The target is a reductase from Lentilactobacillus senioris, or possibly one domain of it. The site combines helices, a short stretch of strand and loops, and offers both hydrophobic and charged side chains. The binder is a nanobody of 118 residues. Every structure and every effect on binding described here is inferred by computation; none has been observed.

Target sequence: MLYQYRKDYEKVTMGLLSLIDSLDNMDLVEQQLNWYVENDDHHLWLYRDPNNNWTGLVGTEERQGQLLIHQIICTPGEHKQNTYNQMLNELNEAYPKLKIVASLANRRICLEWENQLRE

Starting nanobody: QVQLQESGGGLVQAGGSLRLSCAGSGRTSSIDIVAWFRQAPGKEREFVSSIKLDDGSTVYRDSVKGRFTIARDNAANAVYLQMNSLKPEDTAVYYCAAEDFREFKEYWGQGTQVTVSS

Computed backbone of the complex, before any changes:
Amino acid sequence: MLYQYRKDYEKVTMGLLSLIDSLDNMDLVEQQLNWYVENDDHHLWLYRDPNNNWTGLVGTEERQGQLLIHQIICTPGEHKQNTYNQMLNELNEAYPKLKIVASLANRRICLEWENQLRE
Amino acid sequence: QVQLQESGGGLVQAGGSLRLSCAGSGRTSSIDIVAWFRQAPGKEREFVSSIKLDDGSTVYRDSVKGRFTIARDNAANAVYLQMNSLKPEDTAVYYCAAEDFREFKEYWGQGTQVTVSS
Repeated sequence: MLYQYRKDYEKVTMGLLSLIDSLDNMDLVEQQLNWYVENDDHHLWLYRDPNNNWTGLVGTEERQGQLLIHQIICTPGEHKQNTYNQMLNELNEAYPKLKIVASLANRRICLEWENQLRE
Repeated sequence: QVQLQESGGGLVQAGGSLRLSCAGSGRTSSIDIVAWFRQAPGKEREFVSSIKLDDGSTVYRDSVKGRFTIARDNAANAVYLQMNSLKPEDTAVYYCAAEDFREFKEYWGQGTQVTVSS
């Protein structure tokens, strides 16, 4: 289940952001968090699995009728695409008037999600 | 702030090879992914291949797997696309694209023409 970022989630959010290889120090992690928090069109979501563990993060930007997926990550494990699909399903339901659009980095994940929607 | 320049396009017979290069200039230190796209006349731009610069992982469009190879050249601040066993359907303008990880800005090159004659 997705939860919108709140200040009291800061520690776990920075932990999840640190899973992103290009954010290889805490200054970069903090800058990335600030990028999401300092603009109302930027959104950060945390994913809580059925065991109540924080296992995922998705970062988005709202642009001109689109919801652009800048980051989508989950903790190491099996069947990561199933977790990505769940997060994207919940975003799609939360923003029914916005079209989900992939960044360069997340194109494959989003394409597989779109294919799953066709069943 | 980042400029991308493609090179290496041209005319080649079916079954031939070409090597495209994407050279970056400007503030490239925050670029973490480079991708190749292509656009044939009257068609939408389509993904070809990508490489993540942090871990070297690659993705390929299914129709080019085993024929095309994307790789980085850190010394030249460049990414190249080796295209082997070219087919007439590979004919397109090929574009290099990059994304920065700080602000998620996308940068695009001007494109290079690849023409595969039958």

Numbering runs sequentially along each chain, without an antibody scheme. On the target, one loop carries I20, D21, S22 and L23, and another carries S103, L104 and A105, with R107 and R108 in the helix just beyond. L28, Q32, W35 and Y36 are also helical, while H70 and Q71 lie in a strand. Each round makes one change to the running best, which at first is the starting nanobody.

We begin with A98→L in the binder's CDR3, where the alanine only grazes the target's L104. Following this change, the target is predicted to be bound worse than by the running best. The model cannot place the variant with confidence, so there are no new contacts to read. Leucine may be too bulky for the base of the loop, and the alanine stays.

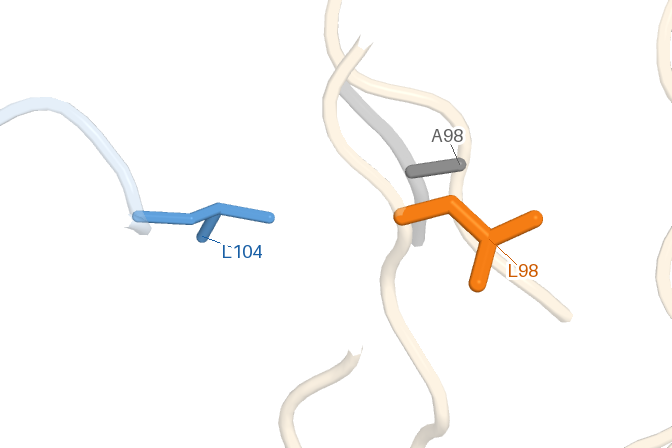
The binder's A98→L beside the target's L104, with the old side chain in gray, the new one in orange and target residues in blue. Only one of the repeated predictions is pictured each time, with dashes for its possible hydrogen bonds; the text counts only contacts that most of the models share.

Next is E106→M, at the other end of CDR3. This glutamate also makes only glancing contact with the target's L104. Applied to this binder, the change is expected to yield a much looser binder, again with no dependable docked structure. So light a contact hardly explains the loss, though the carboxylate might help hold the loop in shape. The starting design remains the running best.

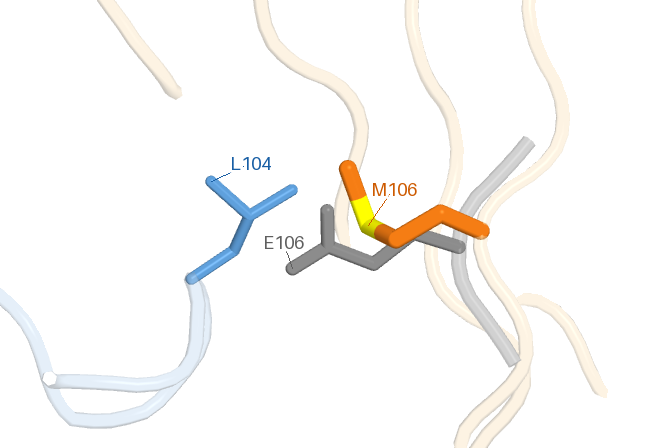
The binder's E106→M, shown with the target's L104.

Round three is D54→M in CDR2. The aspartate hydrogen-bonds to the backbone of the target's S22 and lies against the target's D21, putting negative charges side by side. The computed call is that binding is up. Methionine gives up the hydrogen bond but still rests on D21. Relief from charge repulsion probably outweighs the lost bond, and M54 is carried forward.

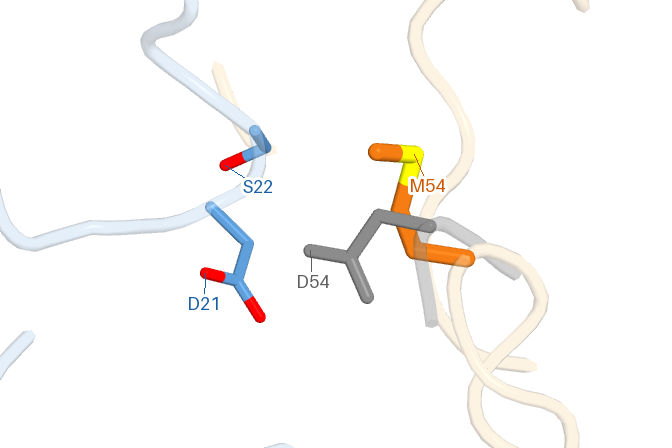
The binder's D54→M with the target's D21 and S22.

In CDR1, I33→F replaces an isoleucine that sits against the target's L104 and A105. The computation gives tighter binding. The ring meets the same residues, and the surroundings gain too: the binder's D32 recovers its hydrogen bond and packing with the target's S22, and the binder's E99 bonds to the backbone of L104. A broader side chain seems to cover this hydrophobic patch better and seat the neighbouring loops. F33 joins the running best.

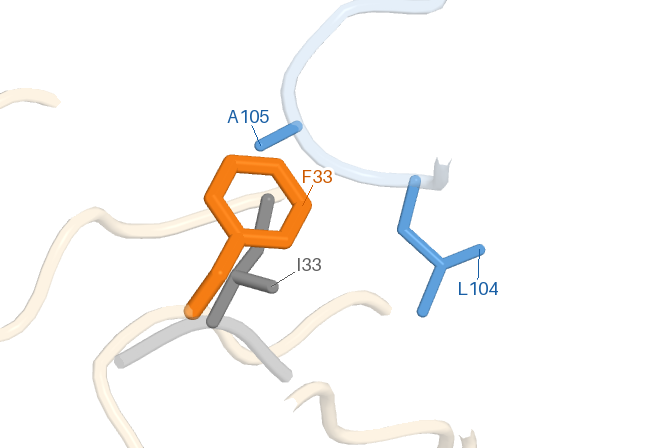
The binder's I33→F with the target's L104 and A105.

A98→L now comes up on the design carrying M54 and F33, where the alanine still just brushes the target's L104. After this change, the target is predicted to be bound far worse. Leucine makes no more of L104 than alanine did. Meanwhile the binder's E99 loses its hydrogen bonds to the backbone of L104 and A105, and its R102 lets go of the target's Q31. The extra volume appears to displace CDR3, and the change is dropped.

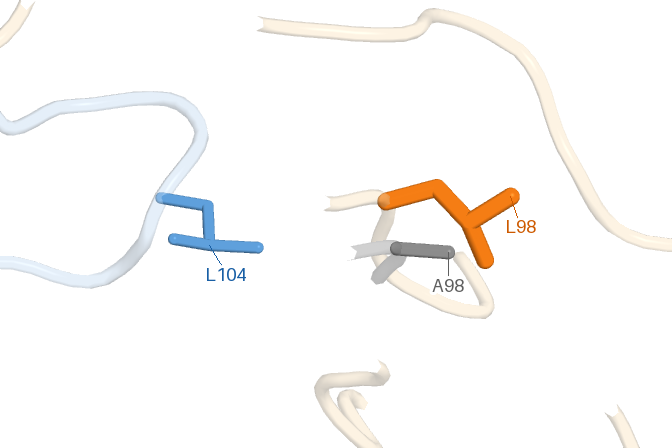
The binder's A98→L near the target's L104.

Round six tries E106→I. In the running best, this glutamate now lies properly against the target's L104. In the model, the change produces a much looser binder. Isoleucine keeps that contact, and the binder's E99 settles against the target's S103, but its F104 comes away from the target's Y36. As with methionine, a hydrophobic side chain apparently cannot do the glutamate's job, so E106 is kept.

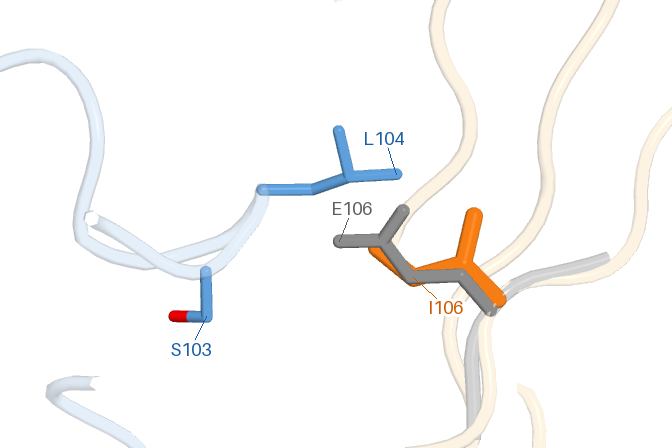
The binder's E106→I with the target's S103 and L104.

Then comes A97→P, at the start of CDR3, where the alanine is only just within reach of the target's L104. Predicted binding is essentially flat. Proline sits more fully against L104, but any gain may be offset by the constraint its ring puts on the backbone. The running best keeps its alanine.

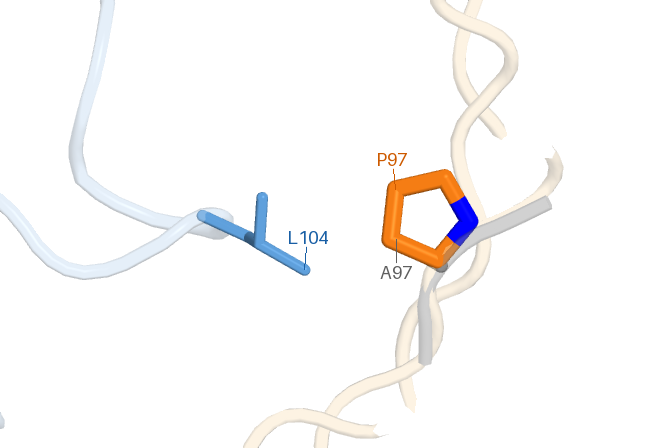
The binder's A97→P beside the target's L104.

F104→W alters the binder's CDR3 phenylalanine, which nestles among the target's Q32, W35, Y36, H70 and Q71. Computed binding is much weaker. Tryptophan keeps most of those neighbours but loses Y36. This hollow between helix and strand probably fits a phenyl ring closely, leaving the larger indole unable to settle in the same way. F104 stays.

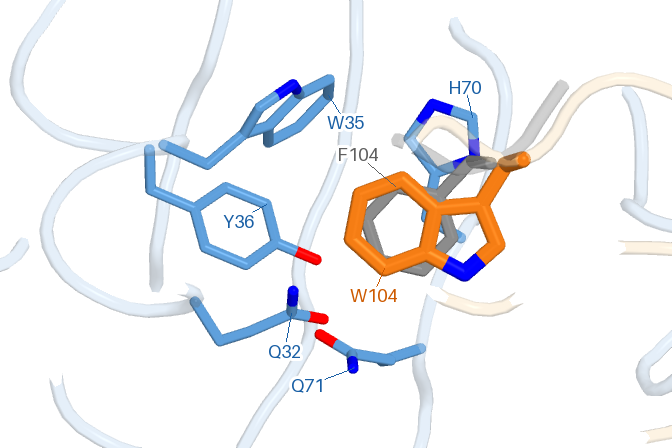
The binder's F104→W among the target's Q32, W35, Y36, H70 and Q71.

Round nine is A98→F, replacing the alanine at the fringe of the target's L104 with an aromatic. With this change, the target is expected to be held far less well than by the running best. Even the ring scarcely reaches L104. The binder's E99 loses its bonds to the backbone of L104 and A105, and its F104 leaves the target's Y36. As with leucine, the added bulk seems to push the loop out of position, and it is not adopted.

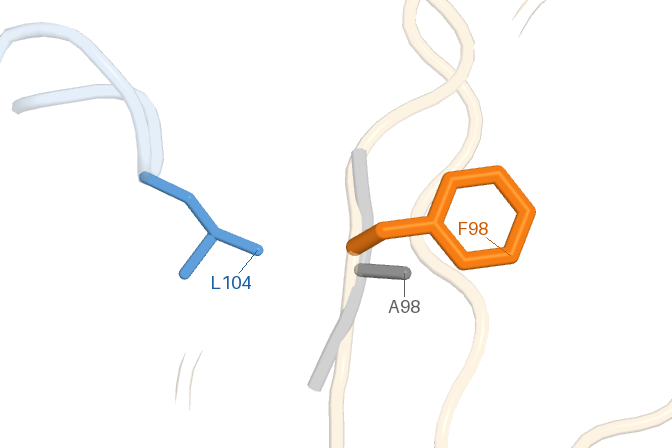
The binder's A98→F near the target's L104.

Further along CDR3, D100→S replaces an aspartate with no consistent contact with the target. This change is predicted to yield a tighter binder. Serine makes no lasting contact either, but the loop around it shifts. The binder's A97 closes on the target's L104, E99 gains a hydrogen bond to S103, and F101 moves from S22 and L23 onto A105, while D32 loses its packing on S22. The benefit is presumably indirect, with a small neutral residue letting CDR3 fit the target's S103–A105 loop better. S100 is carried forward.

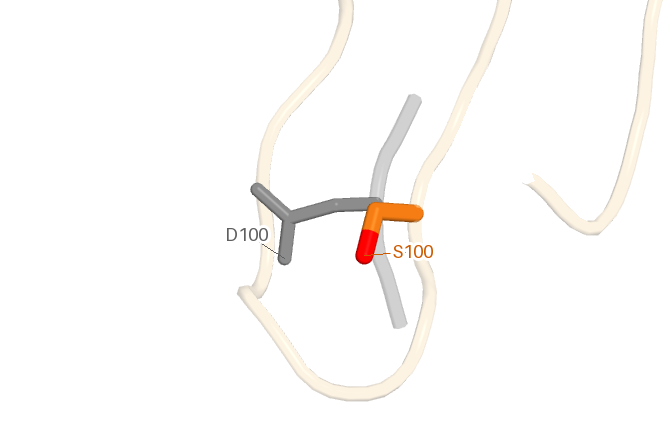
The binder's D100→S, with no target residue near enough to be drawn.

Back in CDR1, D32→V replaces the aspartate that hydrogen-bonds to the target's S22. The model's call is that binding is sharply down, and it finds no convincing placement for the variant. Valine's side chain cannot form a hydrogen bond, so the likely cause is the loss of a polar anchor. D32 remains.

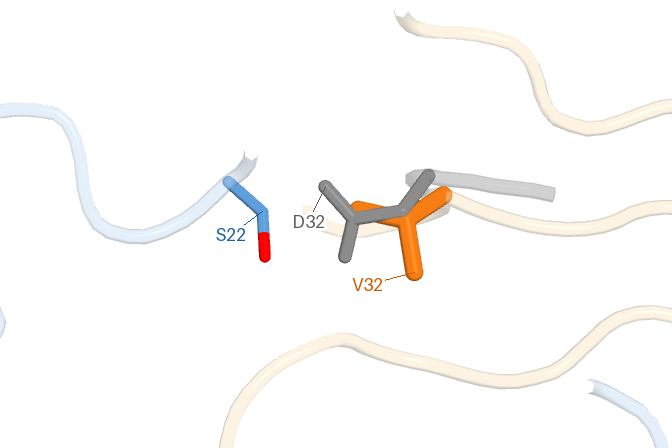
The binder's D32→V with the target's S22.

E99→R reverses a charge in CDR3. The glutamate lies against the target's L104 and hydrogen-bonds to S103 and to the backbone of L104 and A105. The calculation points to much weaker binding, with no reliable arrangement of the complex. A carboxylate is well suited to accepting bonds from backbone NH groups, whereas arginine is a longer side chain that donates them. The swap probably dismantles this network, and the glutamate is retained.

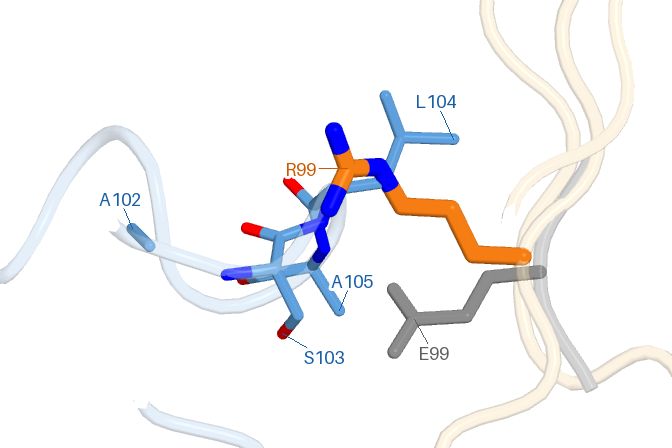
The binder's E99→R, laid onto the earlier design's pose, with the target's A102, S103, L104 and A105.

Round thirteen is V59→E in CDR2, where the valine rests on the target's R108. Following this change, the target should, by the model's estimate, be bound better than by the running best. Glutamate keeps that packing and forms salt bridges with R107 and R108, although the binder's M54 slips off a contact with the target's S22. Giving this positive patch an acidic partner is the natural explanation. E59 enters the running best.

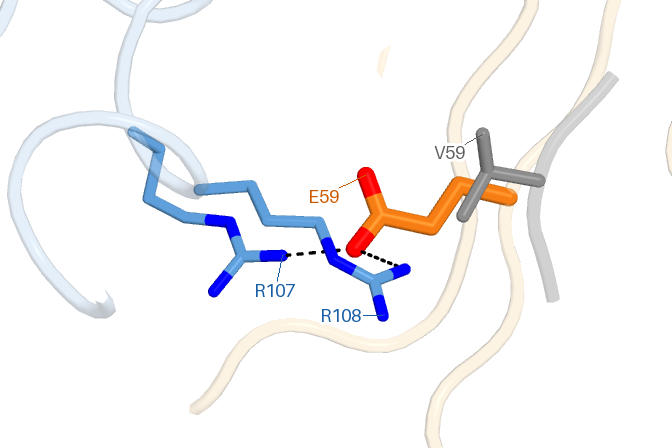
The binder's V59→E with the target's R107 and R108.

D32→N puts an amide in place of the CDR1 carboxylate bonded to the target's S22. The result is predicted to be a far looser binder. Asparagine hardly reaches S22, and CDR3 drifts: the binder's F101 returns from A105 to S22 and L23, A97 leaves L104, and E99 loses S103, though F104 picks up the target's Q71. Taken with valine, this suggests that the position needs the charged acceptor, and that similar shape and polarity are not enough. The aspartate stays.

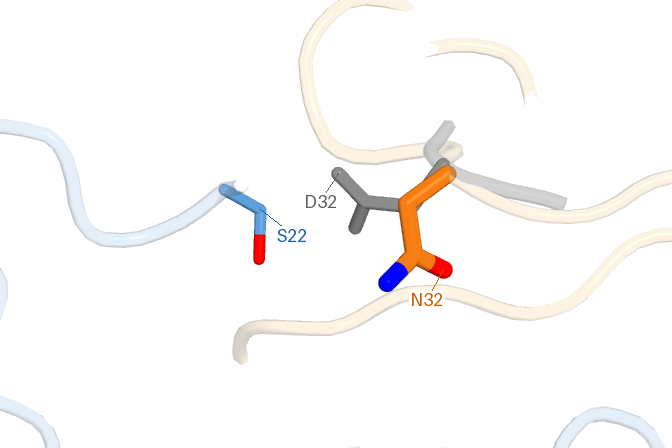
The binder's D32→N beside the target's S22.

A98→I places a branched side chain where the CDR3 alanine skims the target's L104. Here the computed call is that binding is far down. Isoleucine gets no better purchase on L104. The binder's D32 and F101 gain packing on the target's S22, and F104 on Q71, but A97 leaves L104, E99 loses its bond to S103 and E59 stops packing on R108. Like leucine and phenylalanine, it seems too large for this position, and it is set aside.

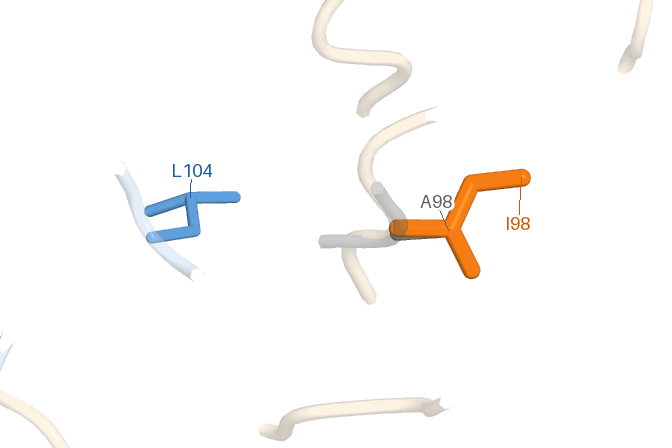
The binder's A98→I near the target's L104.

Round sixteen is E106→Y, at the CDR3 glutamate lying against the target's L104. Much weaker binding is computed. Tyrosine itself reaches widely, touching the target's L68, H70, S103 and L104 and hydrogen-bonding to H70, and the binder's F104 gains Q71. But the hydrogen bonds from the binder's D32 to S22, E99 to S103 and the F101 backbone to Q32 all disappear. The ring may win its contacts by unseating the rest of the interface. Since methionine and isoleucine also fare badly, losing the carboxylate could matter too. E106 is left in place.

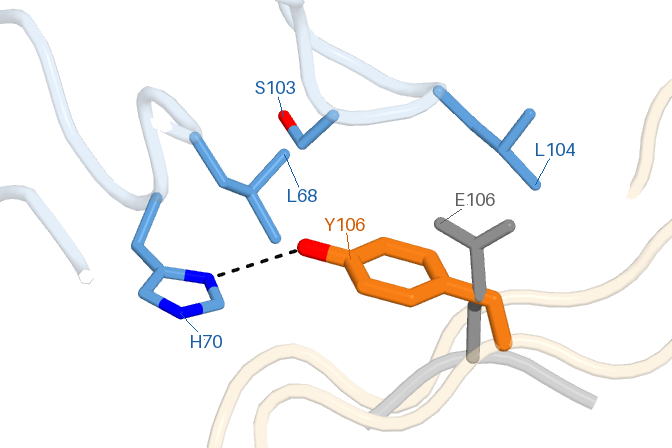
The binder's E106→Y with the target's L68, H70, S103 and L104.

In CDR2, D55→Q replaces an aspartate that sits close to the like charge of the target's D21. Following this change, the target is predicted to be bound far worse. Glutamine does rest on D21 and hydrogen-bond to it, but the binder's K52 loses its salt bridge to that residue, and both the E59 salt bridge and the F47 packing with the target's R107 go. D55 may help position K52 and CDR2, a role worth more than the repulsion costs. The change is not kept.

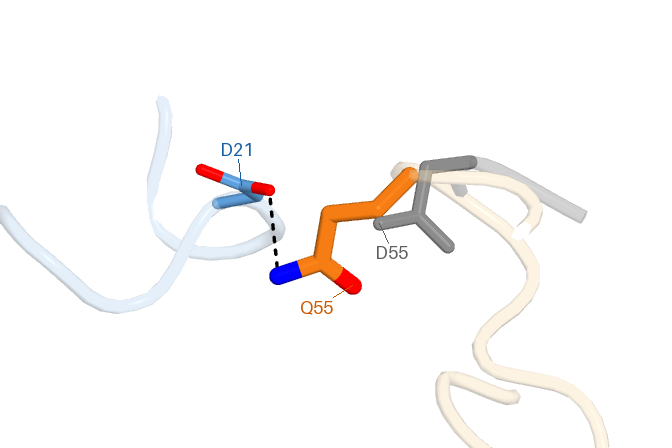
The binder's D55→Q with the target's D21.

The best design overall carries I33→F, D54→M, V59→E and D100→S. It is predicted to bind far better than the starting nanobody, and its interface is modelled with confidence.

Final sequence: QVQLQESGGGLVQAGGSLRLSCAGSGRTSSIDFVAWFRQAPGKEREFVSSIKLMDGSTEYRDSVKGRFTIARDNAANAVYLQMNSLKPEDTAVYYCAAESFREFKEYWGQGTQVTVSS

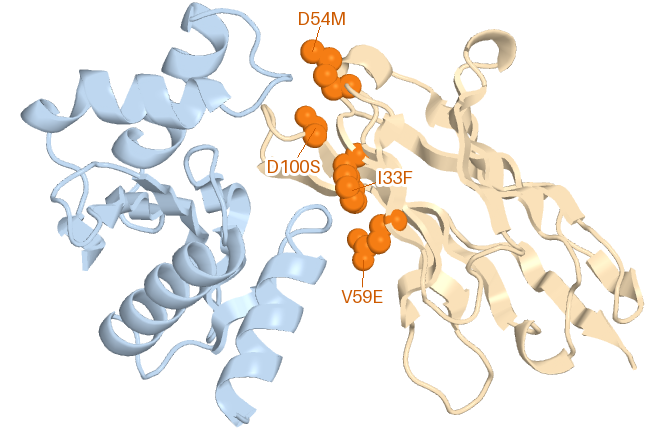
The whole final complex, with the target in pale blue, the binder in pale orange and the side chains that differ from the start as orange spheres.

The predictions favor a binder built around the target's S103–A105 loop. The binder's F33, framework F37, A97 and E106 surround the target's L104, while a glutamate at 99 supplies hydrogen bonds to that loop. F101 lies on the target's I20 and A105 and bonds through its backbone to Q32, and the binder's position 104 suits phenylalanine better than tryptophan against Q32, W35, Y36 and H70. The target's R107 and R108 favor an acid at 59, with framework F37 and F47 against R107. Opposite the target's D21 and S22, the preferred set is aspartate at 32, lysine at 52 and neutral methionine at 54. A small neutral serine at 100 appears to help CDR3 settle.

The models argue against bulk at the binder's position 98, a positive charge at 99, hydrophobic or aromatic replacements at 106, and giving up the carboxylate at 32 or 55. Removing a like charge or adding a local contact looks worthwhile only when the surrounding hydrogen bonds and salt bridges largely survive.